The target was the bacterial thiosulfate sulfurtransferase GlpE.

Target sequence: MAKNHSPRFLEIVNSAKSRVPECTVQDVKSRRDKGEEFILIDVREDKEFNKGRIPGAIHLGKGIIERDVEQLVPDTSTLLILYCGGGFRSALAADNLQTMGYTNVISMDGGFSGWKSADYEIETE

Starting antibody Fv: VH: QVQLVQSGAEVKKPGASVKVSCKASGYLFLFTYIHWVRQAPGQGLEWVGWIEVYKGETFYAQKFRGRVTMTRDTSISTAYMELSRLRSDDTAVYYCARQLLQSDYRLFDYWGRGTLVTVSS VL: QAVLTQPPSVSGAPGQRVTISCTGSSSNIGAGNEVHWYQQLPGTAPKLLIYGNNRRHSGVPDRFSGSKSGTSASLAITGLQAEDEADYYCQSTGDNKRDFVFGGGTQLTVL

The two are predicted to dock like this:
């Protein structure tokens, strides 16, 4: 994940990033500190989520988020912030949710790796 | 605007049970904790426990384990606290209060107006 | 179980400064657990006043401030006004951060 990505994968990720708003881990930390209301979605795999996550993150894996998000978040104007390991999978997922009519979707660049590097609180168990 | 609307006052006899409701509006109920906090007449605030609305997970103060049950119905944005085997010293105002799931602070930013439960023989 | 100790009462004259202490232990406040403060006006529900040790909730006047040092936290009110007469509670978490605990409360009287 943190290694060299394949060129074709980078191509679709960079295309998605051109359409999707992004934020930093510091931006998300700031929103949490101010008590702003939003939904933080971890799009990583089950095993990644179970080992550790951002506190309060809702788990909707990249492979199922398009199928399942509307039942969880029927109001398409709700602020959704998506993260993965580094910000690539979440950009792809955010792009698809925008196509589905979600109007307030942001991908957190740097992902869970960036969150840990900033020494912010994580949740295990 | 965030609101937590609680059920009306209750009068109970010792040994009975009471179930207090807390209906949420103006915010994303599913992505919060609901805490219950009580206050006996002339006394301070006492934390009873929480329910995490998304998963339904609960955690109770040790004093209340075995007598309290917290539940929710996400279809009507309502949390419940049931306290059984009531005693006279359970007479109190019972508050519900919100904690945001996406907050780094473990605090209660909005409160219901409280429900008076009176236990008398 | 964690315990937070507050003085039962404090008083001050209008315009003066008062402080309210909240003392825990090395396993809660001293371990970095944050302290929040609530104001309860007579006959009303508590409302959030100070959070994260020293941050004011929206709409709270800047004459209210909070601090934390060692195993204790403090709420300060400057320029004391009659409407500040209320009960004040500190709140934090226990060792495992799943338990929540209030201080015993402090009754503020404005003379």
């Amino acid at each position: 994940m943190a290694k060299n990505h394949s060129p074709r994968f980078l191509e679709i990720v960079n295309s998605a990033k051109s359409r999707v708003p992004e934020c930093t881990v510091q931006d998300v930390k700031s929103r949490r500190d101010k008590g702003e209301e939003f939904i933080l979605i971890d799009v990583r795999e089950d095993k990644e989520f179970n080992k550790g996550r951002i506190p309060g993150a809702i788990h909707l894996g990249k492979g199922i988020i398009e199928r399942d998000v509307e039942q969880l978040v029927p109001d398409t104007s709700t602020l959704l912030i998506l993260y993965c390991g580094g910000g690539f999978r979440s950009a792809l997922a955010a792009d698809n949710l925008q196509t589905m009519g979600y109007t307030n979707v942001i991908s957190m660049d740097g992902g869970f790796s960036g969150w840990k590097s900033a020494d912010y609180e994580i949740e295990t168990e | 605007q965030v609101q937590l609307v609680q059920s009306g006052a209750e009068v109970k006899k010792p040994g009975a049970s009471v179930k207090v409701s807390c209906k949420a509006s103006g915010y994303l109920f599913l992505f919060t904790y609901i805490h219950w906090v009580r206050q006996a007449p002339g006394q301070g605030l006492e934390w009873v426990g929480w329910i995490e609305v998304y998963k339904g997970e609960t955690f109770y103060a040790q004093k209340f384990r075995g007598r309290v049950t917290m539940t929710r119905d996400t279809s009507i944005s309502t949390a419940y606290m049931e306290l059984s085997r009531l005693r006279s010293d359970d007479t109190a105002v019972y508050y519900c209060a919100r904690q945001l799931l996406q907050s780094d602070y473990r605090l209660f930013d909005y409160w219901g107006r409280g429900t008076l439960v009176t236990v008398s023989s | 179980q964690a315990v937070l100790t507050q003085p039962p009462s404090v008083s001050g004259a209008p315009g003066q400064r008062v402080t309210i202490s909240c003392t825990g232990s090395s396993s809660n406040i001293g371990a970095g657990n944050e302290v929040h403060w609530y104001q309860q006006l007579p006959g009303t529900a508590p409302k959030l006043l100070i959070y994260g040790n020293n941050r004011r909730h929206s709409g709270v006047p800047d004459r209210f401030s909070g601090s934390k040092s060692g195993t204790s936290a403090s709420l300060a009110i400057t320029g004391l006004q009659a409407e500040d007469e209320a009960d004040y509670y500190c709140q934090s978490t226990g060792d495992n951060k799943r338990d929540f605990v209030f201080g015993g409360g402090t009754q503020l009287t404005v003379l």

All structures and binding outcomes here were predicted by computer, and none was measured.

The first variant changed H:glutamine 102 to threonine, H:serine 103 to alanine and H:tyrosine 105 to phenylalanine (H: and L: mark the antibody's heavy and light chains, each numbered sequentially, and target residues have no prefix). It was predicted to bind better and became the template, the design on which further swaps were made. H:Gln102 had lain against Phe38 and Leu40 and hydrogen-bonded to Arg32 and the Gly56 backbone. The shorter threonine kept Phe38 and held Arg32 through its own backbone, while H:Asp104 gained a backbone hydrogen bond to Arg32. H:Ala103 stayed peripheral, and H:Phe105 rested on Asp33 as tyrosine had. The loop may have fitted more closely, but no single swap could be credited.

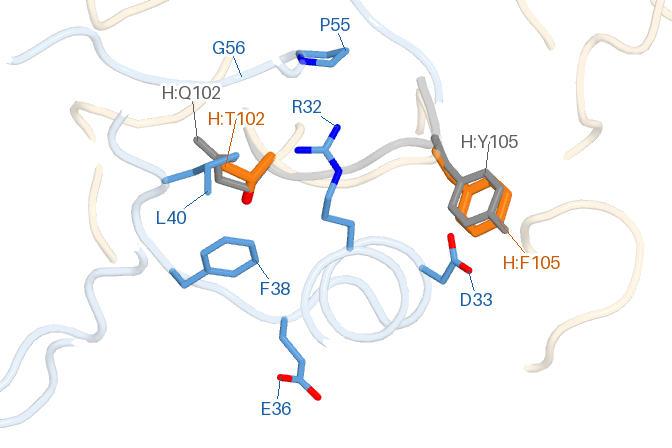
H:Glutamine 102 to threonine and H:tyrosine 105 to phenylalanine, with old side chains in gray, new ones in orange and target residues, including Arg32, Asp33 and Phe38, in blue. Here and below, any dashes link polar atoms that lie close in one sampled model; only those that persist from model to model count as bonds in the text.

Changing H:leucine 30 to methionine, H:alanine 103 to histidine and H:aspartate 104 to tryptophan gave a variant that ranked far worse. Tryptophan lay against Lys29, Arg32 and Glu121 but lacked the aspartate's salt bridges and backbone hydrogen bond. Histidine met Gly35, and methionine lost a faint contact with Leu72. Trading polar bonds for bulk was a plausible cause, though the swaps were not separated.

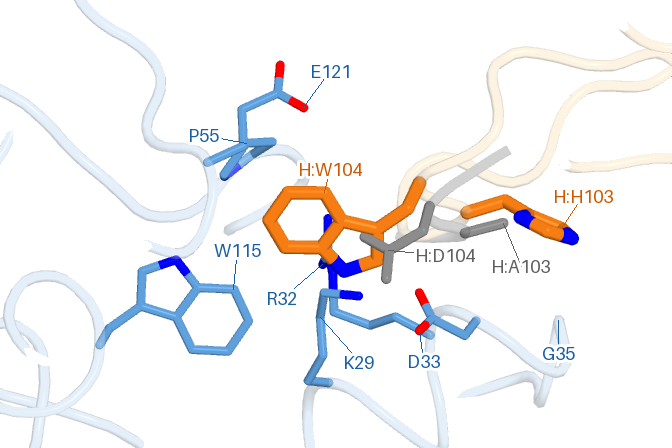
H:Aspartate 104 to tryptophan and H:alanine 103 to histidine, beside Lys29, Arg32, Gly35 and Glu121.

The lone reversal of H:alanine 103 to serine ranked about the same, so the template kept alanine. Either residue only grazed Arg32, suggesting that this position had contributed little to the earlier gain.

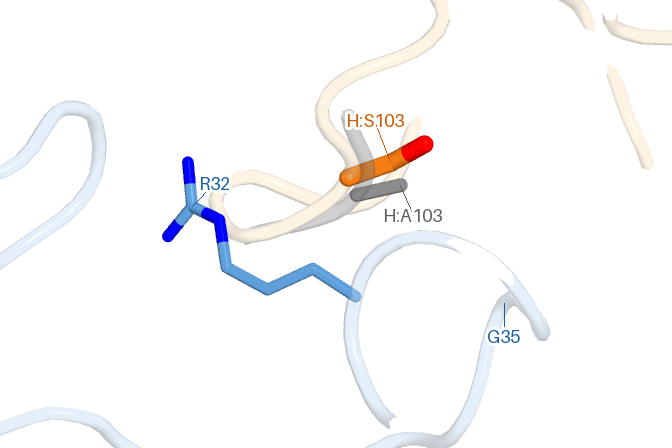
H:Alanine 103 to serine, near Arg32 and Gly35.

The swap of H:aspartate 104 to serine was predicted to bind better, and this variant became the template. Aspartate had formed salt bridges with Lys29 and Arg32, but it also sat close to the negatively charged Asp33. Serine kept the backbone bond to Arg32 and hydrogen-bonded to both the side chain and backbone of Asp33. Replacing repulsion with hydrogen bonds apparently outweighed the lost salt bridges, which often contribute little when exposed to water.

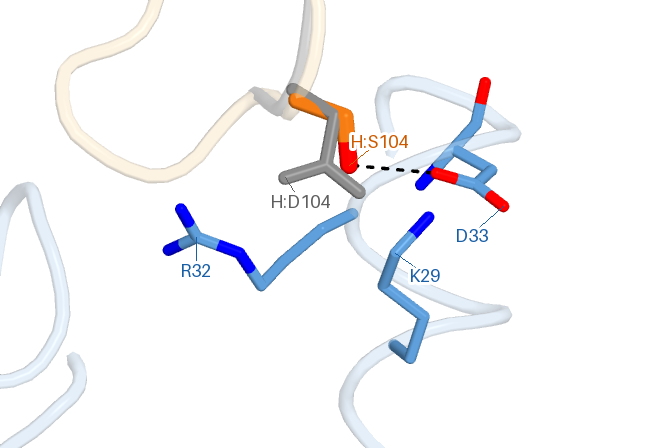
H:Aspartate 104 to serine, among Lys29, Arg32 and Asp33.

A variant combining H:leucine 28 to glutamate, H:phenylalanine 31 to leucine and H:phenylalanine 105 to isoleucine ranked far worse. It could not be placed reliably on the target, so its contacts were unknown. In the template, H:Leu28 had touched Glu37 and Ile39, H:Phe31 had covered Ile39 and Ile58, and H:Phe105 had rested on Asp33. An acid near Glu37 and the loss of aromatic surface were both possible liabilities.

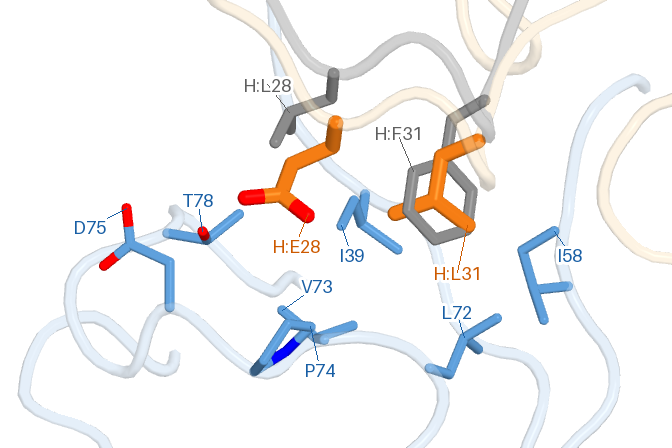
H:Phenylalanine 31 to leucine and H:leucine 28 to glutamate, shown with Ile39, Ile58 and Leu72.

Swapping H:threonine 32 to serine, H:glutamine 99 to arginine and H:leucine 107 to proline left predicted binding essentially unchanged, and the template stood. None of these positions made lasting contact with GlpE before or after, which probably explained why even a new charge and a proline were tolerated.

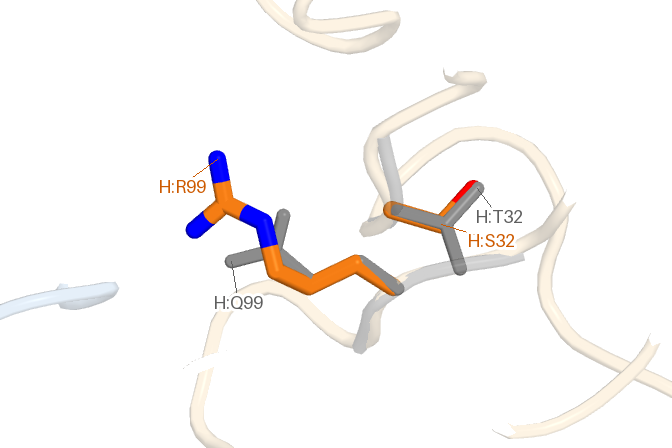
H:Threonine 32 to serine and H:glutamine 99 to arginine, with no target residue close enough to draw.

With H:phenylalanine 105 to valine as its only swap, the next variant was predicted to bind far worse. The ring had lain against Asp33, whereas valine scarcely reached Arg32 or Asp33, and neighboring H:Ser104 also lost its packing against Asp33. New polar contacts elsewhere, including a salt bridge from H:Arg98 to Glu37, did not compensate. A short, branched side chain seemed unable to replace the broad ring.

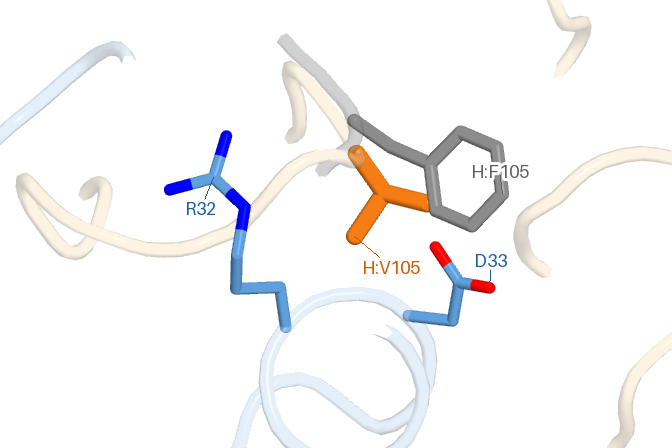
H:Phenylalanine 105 to valine, beside Arg32 and Asp33.

Together, H:leucine 28 to histidine, H:phenylalanine 31 to tryptophan and H:threonine 102 to phenylalanine ranked far worse. Histidine exchanged the leucine's contacts with Glu37 and Ile39 for Thr78. Tryptophan extended to Leu72, and phenylalanine spread from Phe38 onto Ile39, Leu40, Gly56 and Ile58, while H:Tyr54 lost Ile58. The larger rings may have crowded a patch that was already well covered, although the damage could not be assigned to one swap.

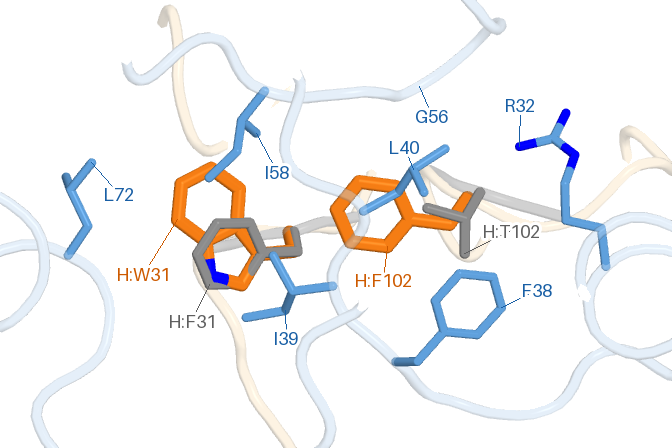
H:Threonine 102 to phenylalanine and H:phenylalanine 31 to tryptophan, near Phe38, Ile39, Leu40, Ile58 and Leu72.

The combination of H:valine 53 to isoleucine, H:alanine 103 to serine and H:phenylalanine 105 to tyrosine ranked level with the template and was not carried forward. H:Ile53 stayed off the target, H:Ser103 brushed Arg32, and tyrosine lay on Asp33 just as phenylalanine had. Either aromatic ring appeared to serve there.

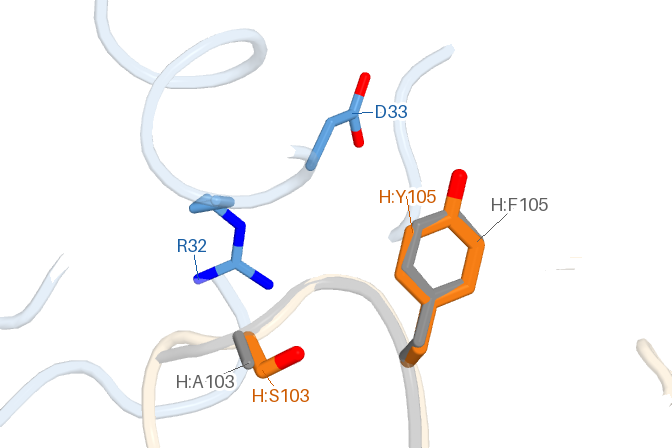
H:Phenylalanine 105 to tyrosine and H:alanine 103 to serine, next to Arg32 and Asp33.

Predicted binding was far worse after the swap of H:tyrosine 54 to lysine. Lysine still reached Ile58 and Leu72, so the contacts alone did not explain the drop. One likely cost was placing a charged group beside hydrophobic side chains that could not replace the water around it.

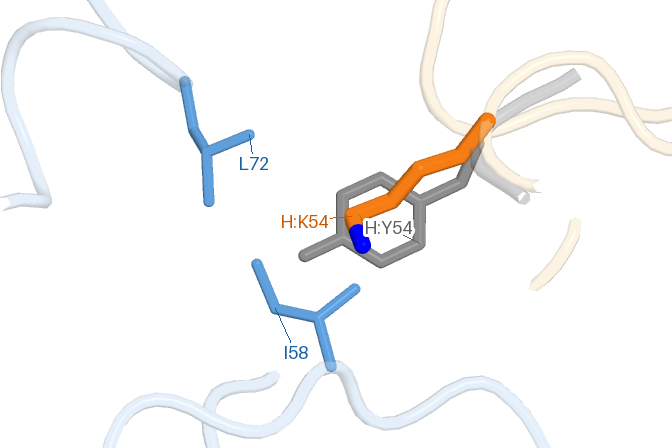
H:Tyrosine 54 to lysine, against Ile58 and Leu72.

Changing H:tyrosine 27 to lysine made no appreciable difference to the ranking, and the template was retained. Tyrosine had only skimmed Glu37, whereas lysine formed a salt bridge with Asp75 and a hydrogen bond with Ser77. H:Arg98 also paired with Glu37, but H:Leu28 lost its backbone bond to that residue and H:Leu100 left Gly35. The gains and losses may have cancelled.

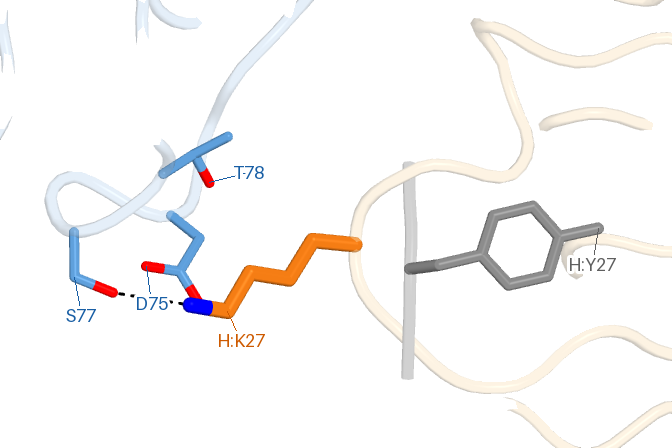
H:Tyrosine 27 to lysine near Asp75, Ser77 and Thr78, with the old binder laid onto the new pose.

When H:tyrosine 27 to lysine was joined by H:alanine 103 to arginine and H:serine 104 to tyrosine, the variant ranked worse. Lysine again found Asp75 and Ser77, and arginine reached Gly35 and the Lys34 backbone. H:Tyr104 kept the backbone bond to Arg32 and touched Glu121 but gave up the serine's hydrogen bonds to Asp33. Since lysine alone had been neutral, suspicion fell on the other swaps, perhaps through that lost hold on Asp33.

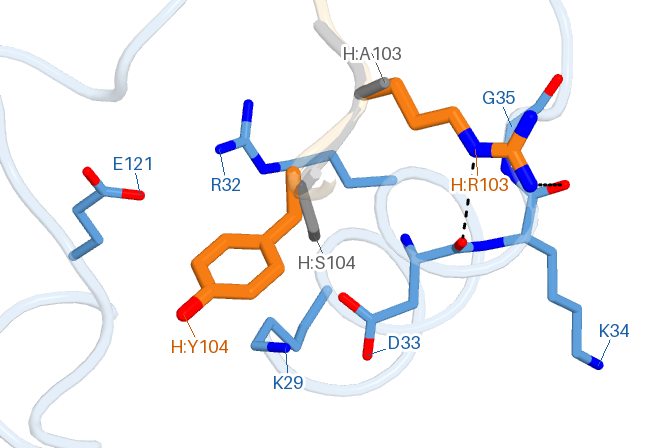
H:Serine 104 to tyrosine and H:alanine 103 to arginine, around Arg32, Asp33, Lys34, Gly35 and Glu121.

A variant carrying just H:phenylalanine 105 to threonine was predicted to bind far worse. Threonine made no stable contact with the target, and Asp33 also lost its packing with H:Ser104 and its salt bridge with L:Arg55. As with valine, removing the ring seemed to loosen the neighboring contacts too.

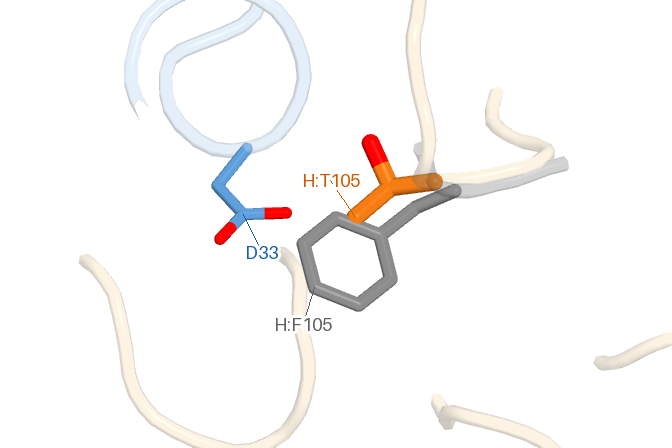
H:Phenylalanine 105 to threonine, beside Asp33.

The swaps H:tyrosine 27 to arginine, H:leucine 100 to serine and L:arginine 55 to leucine jointly ranked far worse. No trustworthy arrangement of the complex emerged, leaving only the old contacts as a guide. H:Tyr27 had been marginal, but H:Leu100 had covered Gly35 and Glu37, and L:Arg55 had paired with Asp33. Losing either that packing or that charge might have mattered.

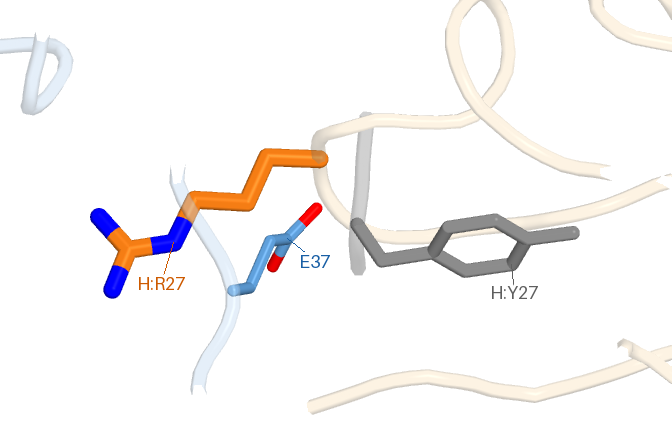
H:Tyrosine 27 to arginine near Glu37, with the variant laid onto the template's pose.

On its own, H:tyrosine 54 to serine ranked worse than the template. Serine made no lasting contact where tyrosine had covered Ile58 and Leu72. The penalty was milder than with lysine, suggesting that leaving this hydrophobic patch bare cost less than pressing a charged residue against it.

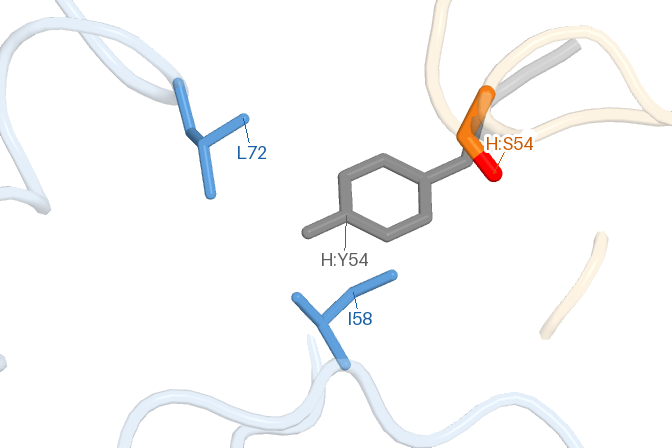
H:Tyrosine 54 to serine, near Ile58 and Leu72.

Another variant changed H:phenylalanine 31 to serine, L:tyrosine 51 to leucine and L:arginine 55 to serine, and it was predicted to bind far worse. H:Ser31 merely grazed Phe38 and Ile39 where the ring had covered Ile39 and Ile58, and H:Leu28 lost its hold on Glu37. L:Ser55 could not maintain the salt bridge to Asp33, while L:Leu51 was marginal, like the tyrosine before it. Separate parts of the interface suffered at once, so their shares remained unclear.

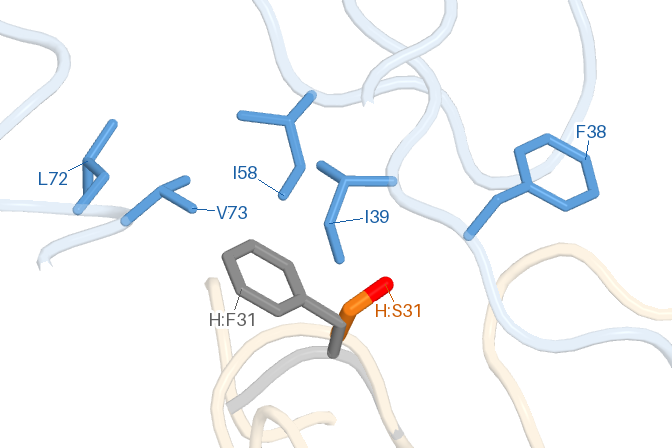
H:Phenylalanine 31 to serine, facing Phe38, Ile39 and Ile58.

Combining H:tyrosine 27 to valine, H:phenylalanine 105 to leucine and H:arginine 106 to glutamate produced a variant that ranked far worse. Valine remained at the fringe of Glu37, and leucine still lay against Asp33. The charge reversal removed the salt bridge to Glu121, however, and L:Arg55 lost its bridge to Asp33. Both the missing ring and the new acid could have contributed.

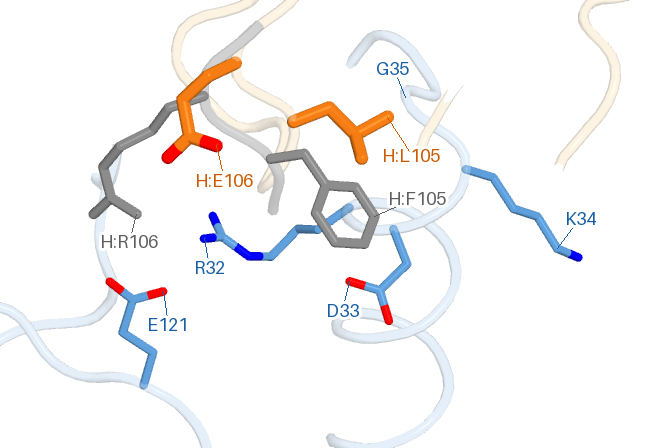
H:Phenylalanine 105 to leucine and H:arginine 106 to glutamate, near Arg32, Asp33 and Glu121.

The best design overall was therefore the fourth variant, which ranked far better than the starting antibody and had a confidently predicted interface. It carried H:glutamine 102 to threonine, H:serine 103 to alanine, H:aspartate 104 to serine and H:tyrosine 105 to phenylalanine, all in the third heavy-chain binding loop.

Final design: VH: QVQLVQSGAEVKKPGASVKVSCKASGYLFLFTYIHWVRQAPGQGLEWVGWIEVYKGETFYAQKFRGRVTMTRDTSISTAYMELSRLRSDDTAVYYCARQLLTASFRLFDYWGRGTLVTVSS VL: QAVLTQPPSVSGAPGQRVTISCTGSSSNIGAGNEVHWYQQLPGTAPKLLIYGNNRRHSGVPDRFSGSKSGTSASLAITGLQAEDEADYYCQSTGDNKRDFVFGGGTQLTVL

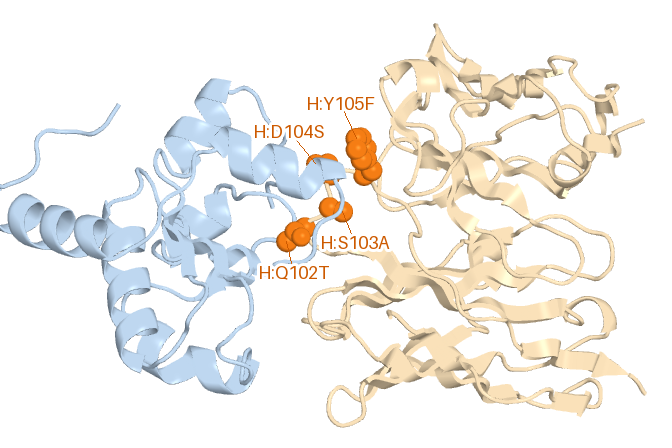
The whole final complex, with GlpE in pale blue, the antibody in pale orange and side chains that differ from the start as orange spheres.

The predictions favored a binder that fitted closely around the target's helical residues Arg32 and Asp33. This called for a small, neutral hydrogen-bonding residue like H:Ser104 and an aromatic ring like H:Phe105, for which tyrosine also served. Compact H:Thr102 beside Phe38 probably helped, since reversing its companion swaps changed little, although it was never tested alone. L:Arg55 and H:Arg106 supplied positive partners for Asp33 and Glu121, with support only from combined swaps.

On the hydrophobic patch of Ile39, Ile58 and Leu72, the predictions favored nonpolar or aromatic cover from H:Leu28, H:Phe31 and, most clearly, H:Tyr54. H:Leu100 and H:Leu101 added packing at Gly35 and Gly56, while peripheral residues such as H:Tyr27 and H:Ala103 tolerated some change without benefit. The things to avoid were an acid beside Asp33, a short side chain replacing H:Phe105, and a charged or small polar residue replacing H:Tyr54. Less certainly, the predictions also disfavored bulky rings in place of H:Thr102 or H:Ser104, even where they reached new parts of the target.